Researcher: The surface this minibinder covers is a patch of helices and loops, mixing aromatic and charged side chains, on a phage gp6-like head-tail connector protein from Bacillota.

The target sequence is: MNNEEKKEKLKELVQNNEEISIDKYYSTLEEIGDYESNYKDYMTTAPINVDIELSRLSNSDYELCTALLTMLLREDYFSNGSFEERYSNGQIMPVIERMIELLY

The 92-residue starting binder is: MKSFKEKFFEAAERVMEAASGATLNQRSQVEWGLVDVAEAGGIDPYEDSESEDPDIANAAAAYQKLIDWLEENGFVEEVIEAVEEAKEEVEQ

Computed backbone of the complex, before any changes:
């Protein structure tokens, strides 16, 4: 999938503002081929400290963003409800917006 | 095989419920640590503590310490430190 097609898919996530769906994020990442199964290799904390890892976003490249988003998805598997809570805290959308920015 | 992993998560829930004021991030970090230890080990802390292999027995003892710390601690930061110590003792 080329960068323009990836941007279109990511923008659909930003435009959906009625109800957060973690399944939509999973399916979007898999569809564009950016689900990073090796996300732990990108992390600088162990055990993972999500707030510290997300602080790296402003200086990130695209690949780190895919790892950060995958980390956020995996967190919800272990800490049920965390993805929705982080969305409400404003921690999800900046990652998506950074990814779109980097695909220009 | 039930349930060392399940016992860890049950203990973690009890600690986090008792640790009023723990943030989402603090609770998440504890759960990441528990997953890391469980994935590294595949170890039963009670059966494997009797193992003839000292590396396996030492890993089981580290898991027992982590369970004990989860049950005793009311503060998330102390639990995070305990998880980090248990990971060092388990080693992949």
């Amino acid at each position: 999938m080329n960068n323009e097609e990836k941007k279109e898919k990511l923008k659909e996530l930003v435009q959906n503002n009625e109800e957060i769906s973690i399944d939509k994020y999973y399916s979007t990442l898999e569809e564009i081929g950016d689900y990073e199964s090796n996300y732990k290799d990108y992390m600088t904390t162990a055990p993972i400290n999500v707030d510290i890892e997300l602080s790296r976003l402003s200086n990130s490249d695209y690949e780190l963003c895919t790892a950060l988003l995958t980390m956020l998805l995996r967190e919800d598997y272990f800490s049920n409800g965390s993805f929705e809570e982080r969305y409400s805290n404003g921690q999800i959308m900046p990652v998506i917006e950074r990814m779109i920015e980097l695909l220009y | 095989m039930k349930s060392f992993k399940e016992k860890f998560f049950e203990a973690a829930e009890r600690v986090m419920e008792a640790a009023s004021g723990a943030t989402l991030n603090q609770r998440s970090q504890v759960e990441w640590g528990l997953v890391d230890v469980a994935e590294a080990g595949g170890i039963d802390p009670y059966e494997d503590s009797e193992s003839e292999d000292p590396d396996i027995a030492n890993a089981a003892a580290a898991y027992q310490k982590l369970i004990d710390w989860l049950e005793e601690n009311g503060f998330v930061e102390e639990v995070i430190e305990a998880v980090e110590e248990a990971k060092e003792e388990v080693e992949q």

Modeller: All structures and binding outcomes here are computed predictions, not measurements. The binder starts with its second helix lying across that patch. Each mutant is made from, and compared with, the best design so far, called the template.

Researcher: What happens when the binder takes p.Leu24Asn, p.Gly33Asp, p.Glu39Leu and p.Glu84Leu together?

Modeller: They are predicted to diminish binding sharply, leaving no reliable bound arrangement. In the template, Leu24 rests against target Ser82, Glu85 and Arg86, Gly33 grazes target Pro47, and Glu39 forms a salt bridge with target Lys40. Binder Glu84 has no lasting contact. Lost packing, crowding or the missing charge could each contribute.

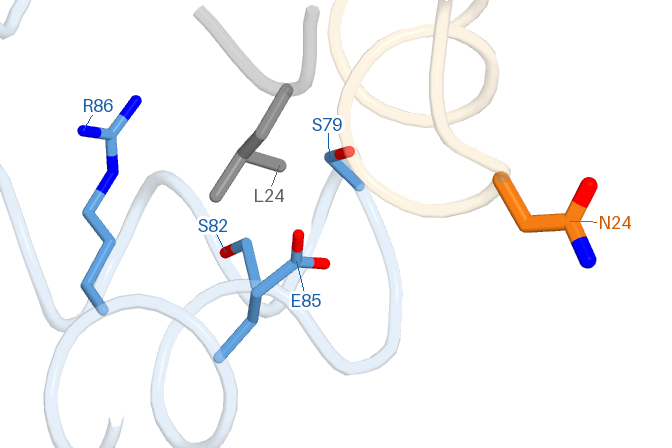
Binder p.Leu24Asn is overlaid on the template's pose, old side chain gray and new orange, with target Ser82, Glu85 and Arg86 in blue. Only one of the repeated predictions is pictured each time, with dashes for its possible hydrogen bonds; a bond that most other predictions lack is treated as absent in the text.

Researcher: And p.Asn25Tyr, p.Val35Leu, p.Asp36Tyr and p.Glu39His?

Modeller: This set is predicted to diminish binding greatly, and its placement is uncertain. Binder Asn25 normally hydrogen-bonds to target Asn49, Arg86 and the backbone of Val50 and Asp51, where a bulky tyrosine may not fit. Binder Val35 touches target Phe78, while binder Asp36 and Glu39 pair with target Lys40. Removing both acids plausibly hurts, but no mutation is isolated.

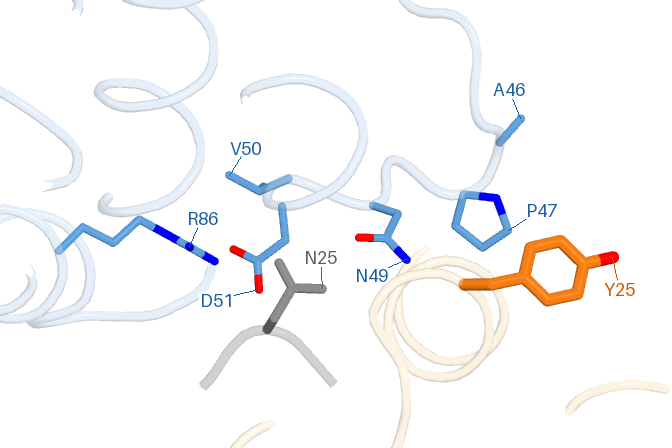
Binder p.Asn25Tyr is overlaid on the template's pose beside target Asn49, Val50, Asp51 and Arg86.

Researcher: What about p.Glu84Tyr?

Modeller: Predicted binding is essentially unchanged, so the template stays. Neither side chain at this fourth-helix position keeps contact with the target.

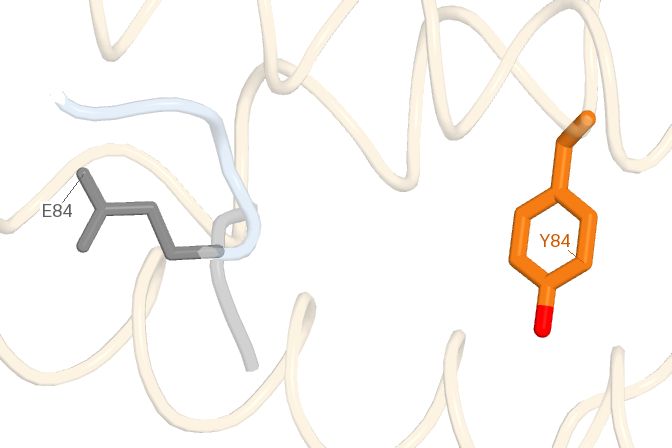
Binder p.Glu84Tyr is shown with no target residue close enough to draw.

Researcher: How does p.Trp32Leu fare?

Modeller: It is predicted to diminish binding severely, with no dependable docking. Binder Trp32 reaches from the second helix to target Tyr39, Lys40, Ile48, Arg74, Glu75 and Phe78. Leucine is hydrophobic too, but probably too small to span them.

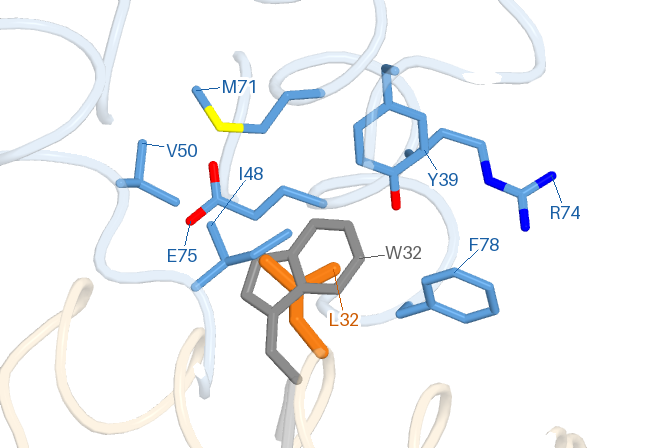
Binder p.Trp32Leu appears among target Tyr39, Ile48, Arg74, Glu75 and Phe78.

Researcher: And p.Trp32Lys?

Modeller: Lysine is also predicted to diminish binding severely and leaves the pose unresolved. It has length, but is narrow and charged. Together, the two mutants suggest that this site favors tryptophan's broad, flat ring.

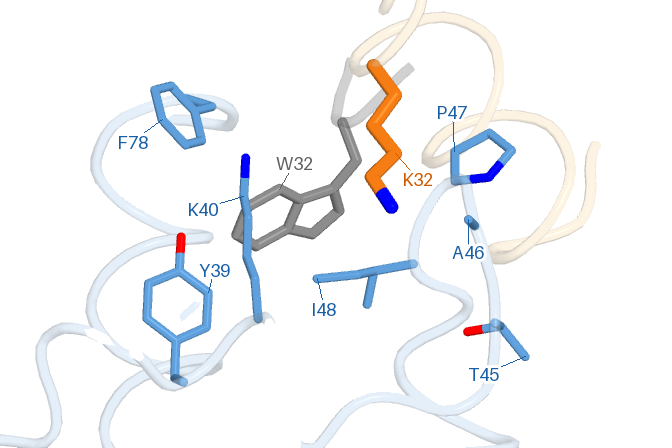
Binder p.Trp32Lys is overlaid on the template's pose near target Tyr39, Lys40, Ile48 and Phe78.

Researcher: What of p.Ser28Trp, p.Gln29Ile, p.Trp32Leu and p.Asp36Tyr?

Modeller: The combination is predicted to diminish binding greatly, and no convincing complex emerges. It removes the side chains behind two hydrogen bonds, binder Ser28 to target Glu75 and binder Gln29 to the target's Pro47 backbone, plus a salt bridge to target Lys40. Since p.Trp32Leu is damaging alone, a new tryptophan one turn away evidently offers no rescue in this mutant.

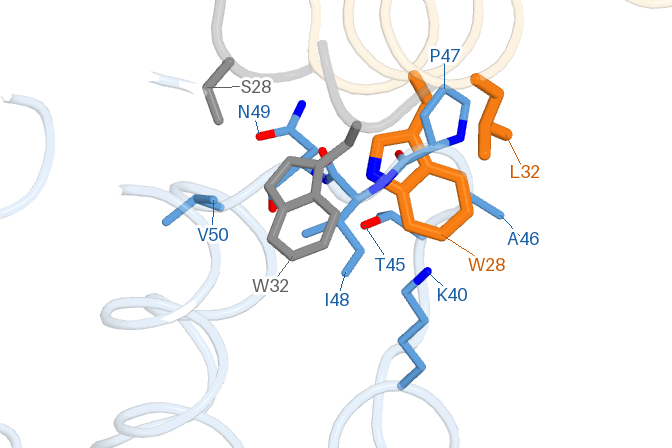
Binder p.Trp32Leu and p.Ser28Trp are overlaid on the template's pose near target Lys40, Pro47, Ile48 and Asn49.

Researcher: What of p.Ala12Met, p.Glu31Gln, p.Ile43Leu and p.Asp55Glu?

Modeller: These are predicted to boost binding, and all four enter the template. From the first helix, Met12 reaches target Phe78, which alanine does not. Binder Gln31 gives up glutamate's hydrogen bond to target Ser79 and lies against target Glu75 and Phe78. Binder loop positions 43 and 55 have no stable contact before or after.

Elsewhere, binder Arg27 gains a salt bridge to target Glu85 and binder Trp32 reaches target Met71, though binder Asn25 loses some hydrogen bonds. Covering an aromatic ring and removing a negative charge near target Glu75 are both plausible benefits, but their effects cannot be separated.

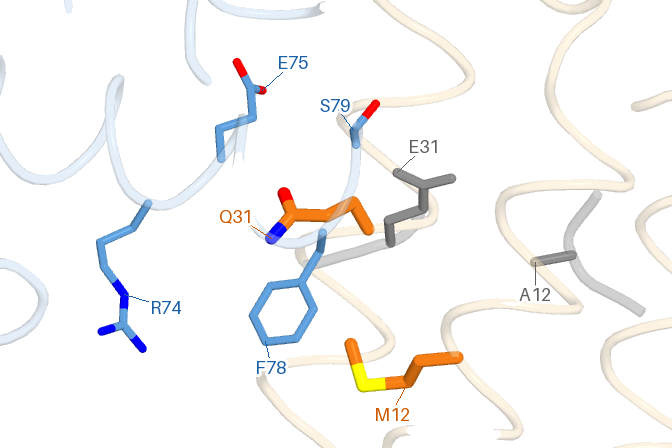
Binder p.Glu31Gln and p.Ala12Met appear with target Arg74, Glu75, Phe78 and Ser79.

Researcher: What does p.Lys87Tyr do?

Modeller: It is predicted to boost binding substantially and is carried forward. Neither residue at this fourth-helix site engages the target steadily, and packing is actually lost between binder Gln31 and target Phe78, and between binder Asp36 and target Pro47. The contacts do not explain the gain.

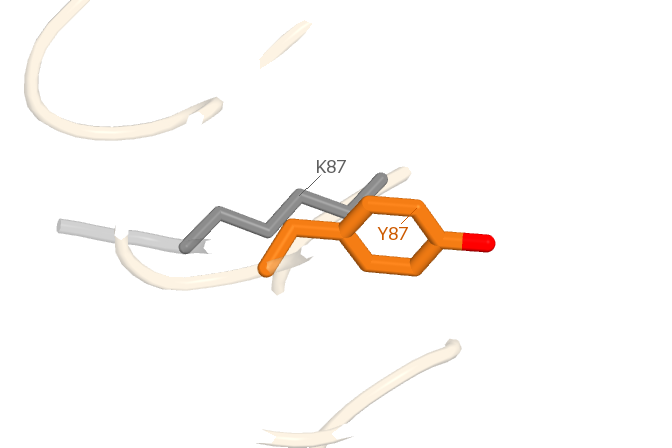
Binder p.Lys87Tyr is shown with no target residue within drawing range.

Researcher: And p.Val76Ser?

Modeller: This mutation is predicted to boost binding, so it joins the template. The loop position stays off the interface as it turns polar. Target Arg86 switches its hydrogen bond from binder Ser28 to Asn25, and binder Gln31 moves from target Glu75 back to Phe78. Any benefit is presumably indirect.

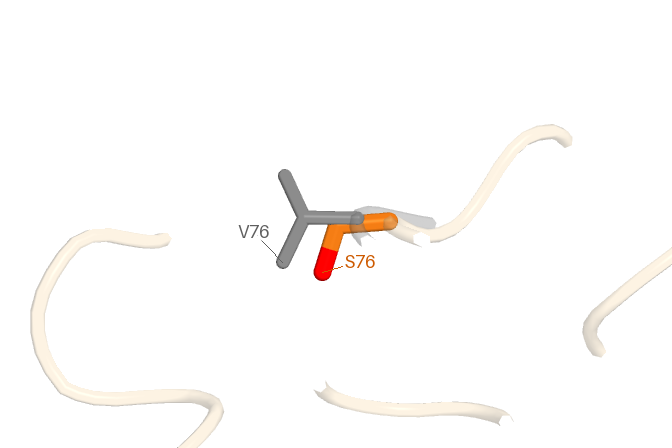
Binder p.Val76Ser is shown with no target residue near enough to include.

Researcher: How about p.Phe9Ala?

Modeller: The mutation is predicted to diminish binding markedly. Phe9, on the binder's first helix, leans on target Phe78, which alanine only brushes. Binder Phe8 picks up contact with that ring, but binder Met16 and Leu24 lose target Ser79 and Ser82, respectively. The large side chain may help seat both helices.

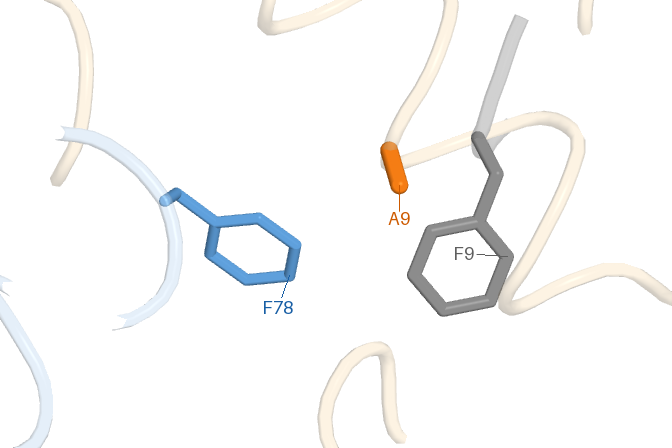
Binder p.Phe9Ala appears beside target Phe78.

Researcher: What follows from p.Pro45Arg?

Modeller: Arginine there is predicted to diminish binding strongly. Binder Pro45 meets target Phe78 from a loop, whereas arginine finds no lasting partner, and binder Met16 again leaves target Ser79. Proline probably supplies both a compact nonpolar surface and a restraint on the loop's shape.

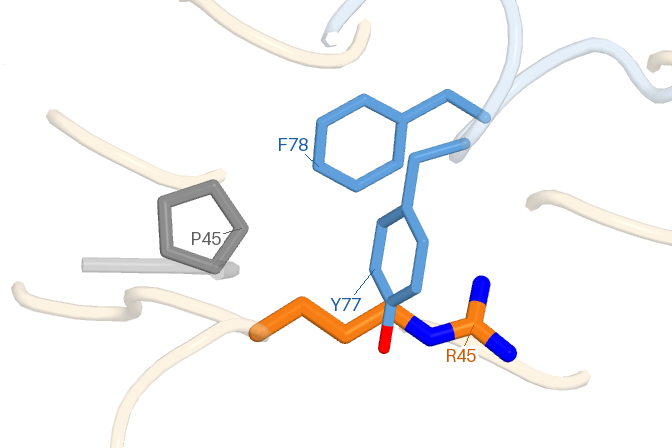
Binder p.Pro45Arg appears with target Tyr77 and Phe78.

Researcher: And p.Val35Ile, p.Pro45Lys, p.Tyr46His and p.Leu66Pro?

Modeller: Together they are predicted to diminish binding greatly. Binder Ile35 still touches target Phe78, but the loop lets go: position 45 loses that ring, and position 46 loses target Arg74, Tyr77 and Phe78. Binder Pro66 contacts target Pro47 more fully than leucine does, yet may distort the third helix. The blame could be shared.

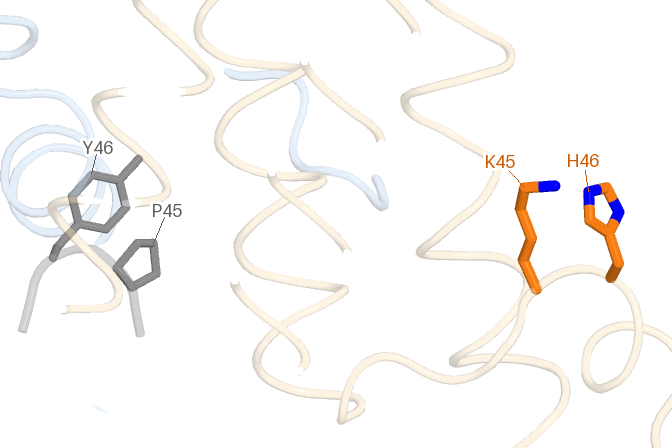
Binder p.Tyr46His and p.Pro45Lys are shown with the template overlaid on the mutant's pose and no target residue close enough to draw.

Researcher: What about p.Tyr46Phe alone?

Modeller: It is predicted to diminish binding. The ring still lies against target Arg74, Tyr77 and Phe78, and binder Glu47 gains a salt bridge to that arginine. However, binder Asn25 loses its hydrogen bonds to target Asp51 and Arg86. Tyrosine's hydroxyl shows no hydrogen bond to the target, so it may matter through the binder's overall seating.

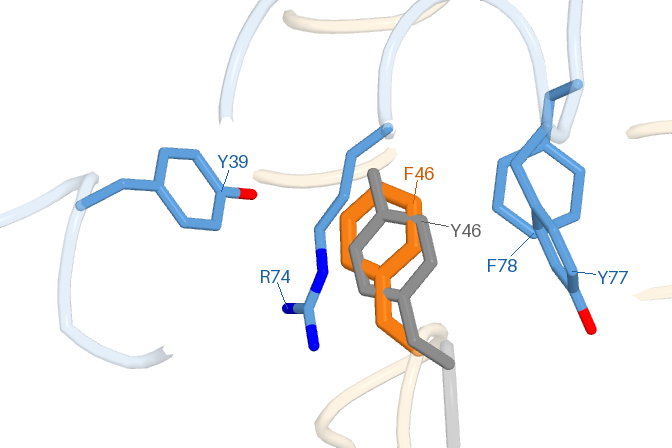
Binder p.Tyr46Phe appears among target Tyr39, Arg74, Tyr77 and Phe78.

Researcher: How does p.Gln31Ala fare?

Modeller: Shortening this side chain is predicted to diminish binding sharply. Alanine retains contact with target Phe78, but binder Ser28 no longer nestles against target Glu75, nor binder Trp32 against target Arg74. Glutamine's length may support the fit of its helical neighbors.

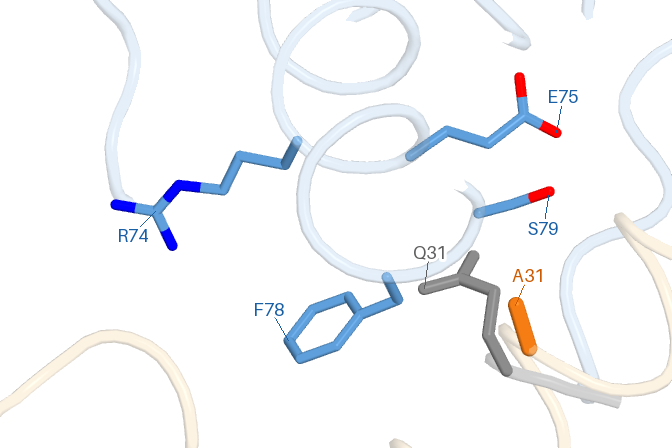
Binder p.Gln31Ala appears with target Arg74, Glu75, Phe78 and Ser79.

Researcher: And p.Tyr46Lys?

Modeller: That is predicted to diminish binding heavily. Lysine abandons target Arg74, Tyr77 and Phe78, instead touching target Ser37 and hydrogen-bonding to target Asn38. Given the milder loss with phenylalanine, a six-membered aromatic ring seems to provide much of what this loop position needs.

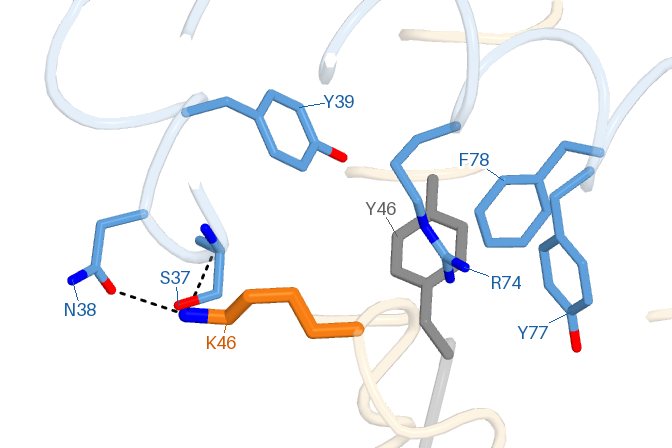
Binder p.Tyr46Lys appears with target Ser37, Asn38, Arg74, Tyr77 and Phe78.

Researcher: What happens with p.Leu24Tyr, p.Trp32Gln, p.Gly33Trp and p.Glu39Asp?

Modeller: They are predicted to diminish binding drastically, with no trustworthy pose. Binder Trp32's ring disappears from its site among target Tyr39, Pro47, Ile48, Met71, Arg74 and Glu75, which may be enough, judging by its single mutants. Added bulk near target Ser82 and Pro47, and a shorter acid facing target Lys40, could compound that.

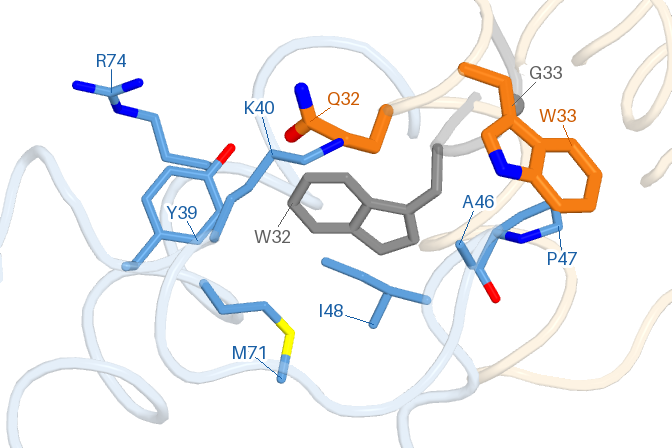
Binder p.Trp32Gln and p.Gly33Trp are overlaid on the template's pose near target Tyr39, Pro47, Ile48 and Met71.

Researcher: And p.Glu39Asp by itself?

Modeller: Even alone, it is predicted to diminish binding greatly. Aspartate keeps the salt bridge to target Lys40 but loses glutamate's packing against it, while binder Asn25 loses hydrogen bonds to target Asp51 and Arg86. With one less methylene, holding the charge pair may shift the second helix.

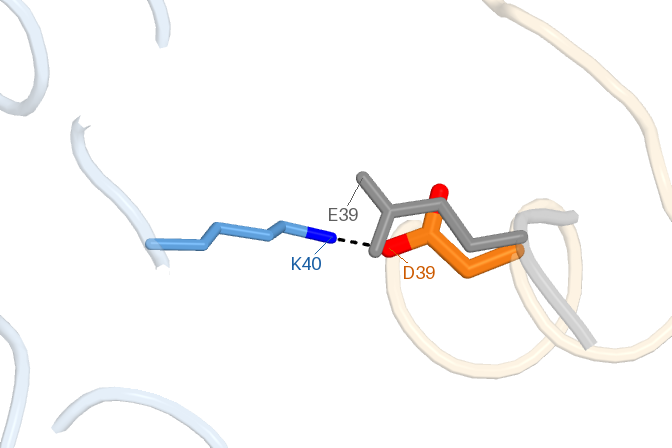
Binder p.Glu39Asp appears beside target Lys40.

Researcher: Which design is best overall?

Modeller: The template carrying p.Ala12Met, p.Glu31Gln, p.Ile43Leu, p.Asp55Glu, p.Val76Ser and p.Lys87Tyr. Together these are predicted to boost binding greatly over the start, with a confidently modelled interface.

Its sequence is: MKSFKEKFFEAMERVMEAASGATLNQRSQVQWGLVDVAEAGGLDPYEDSESEDPEIANAAAAYQKLIDWLEENGFSEEVIEAVEEAYEEVEQ

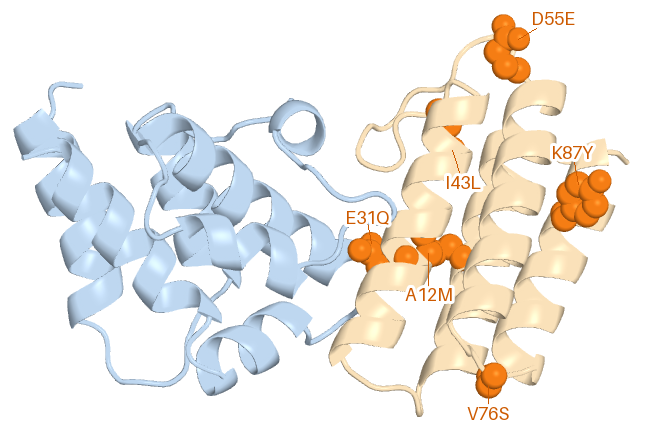
The whole final complex shows the target in pale blue and the binder in pale orange, with side chains that differ from the start as orange spheres.

Researcher: So what does this target want from a binder?

Modeller: The predictions favor a helix anchored by Trp32, whose broad ring fits among target Tyr39, Ile48, Met71 and their neighbors. They also favor surrounding target Phe78 with largely nonpolar surface, supplied by binder Phe9, Met12, Val35, Pro45 and Tyr46, alongside a long, neutral Gln31.

Polar contacts flank that center. Binder Asn25 hydrogen-bonds to target Asp51 and Arg86, next to the packing of binder Leu24. Binder Arg27 pairs with target Glu85, binder Ser28 with target Glu75, and binder Asp36 and Glu39 with target Lys40. Away from the interface, binder Ser76 and Tyr87 are favored for unclear reasons.

The predictions argue against replacing binder Trp32, trimming Phe9 or Gln31 to alanine, or putting positive charges at loop positions 45 and 46. Even close substitutes cost predicted binding, so the binder does better with tyrosine than phenylalanine at 46, and with glutamate than aspartate at 39.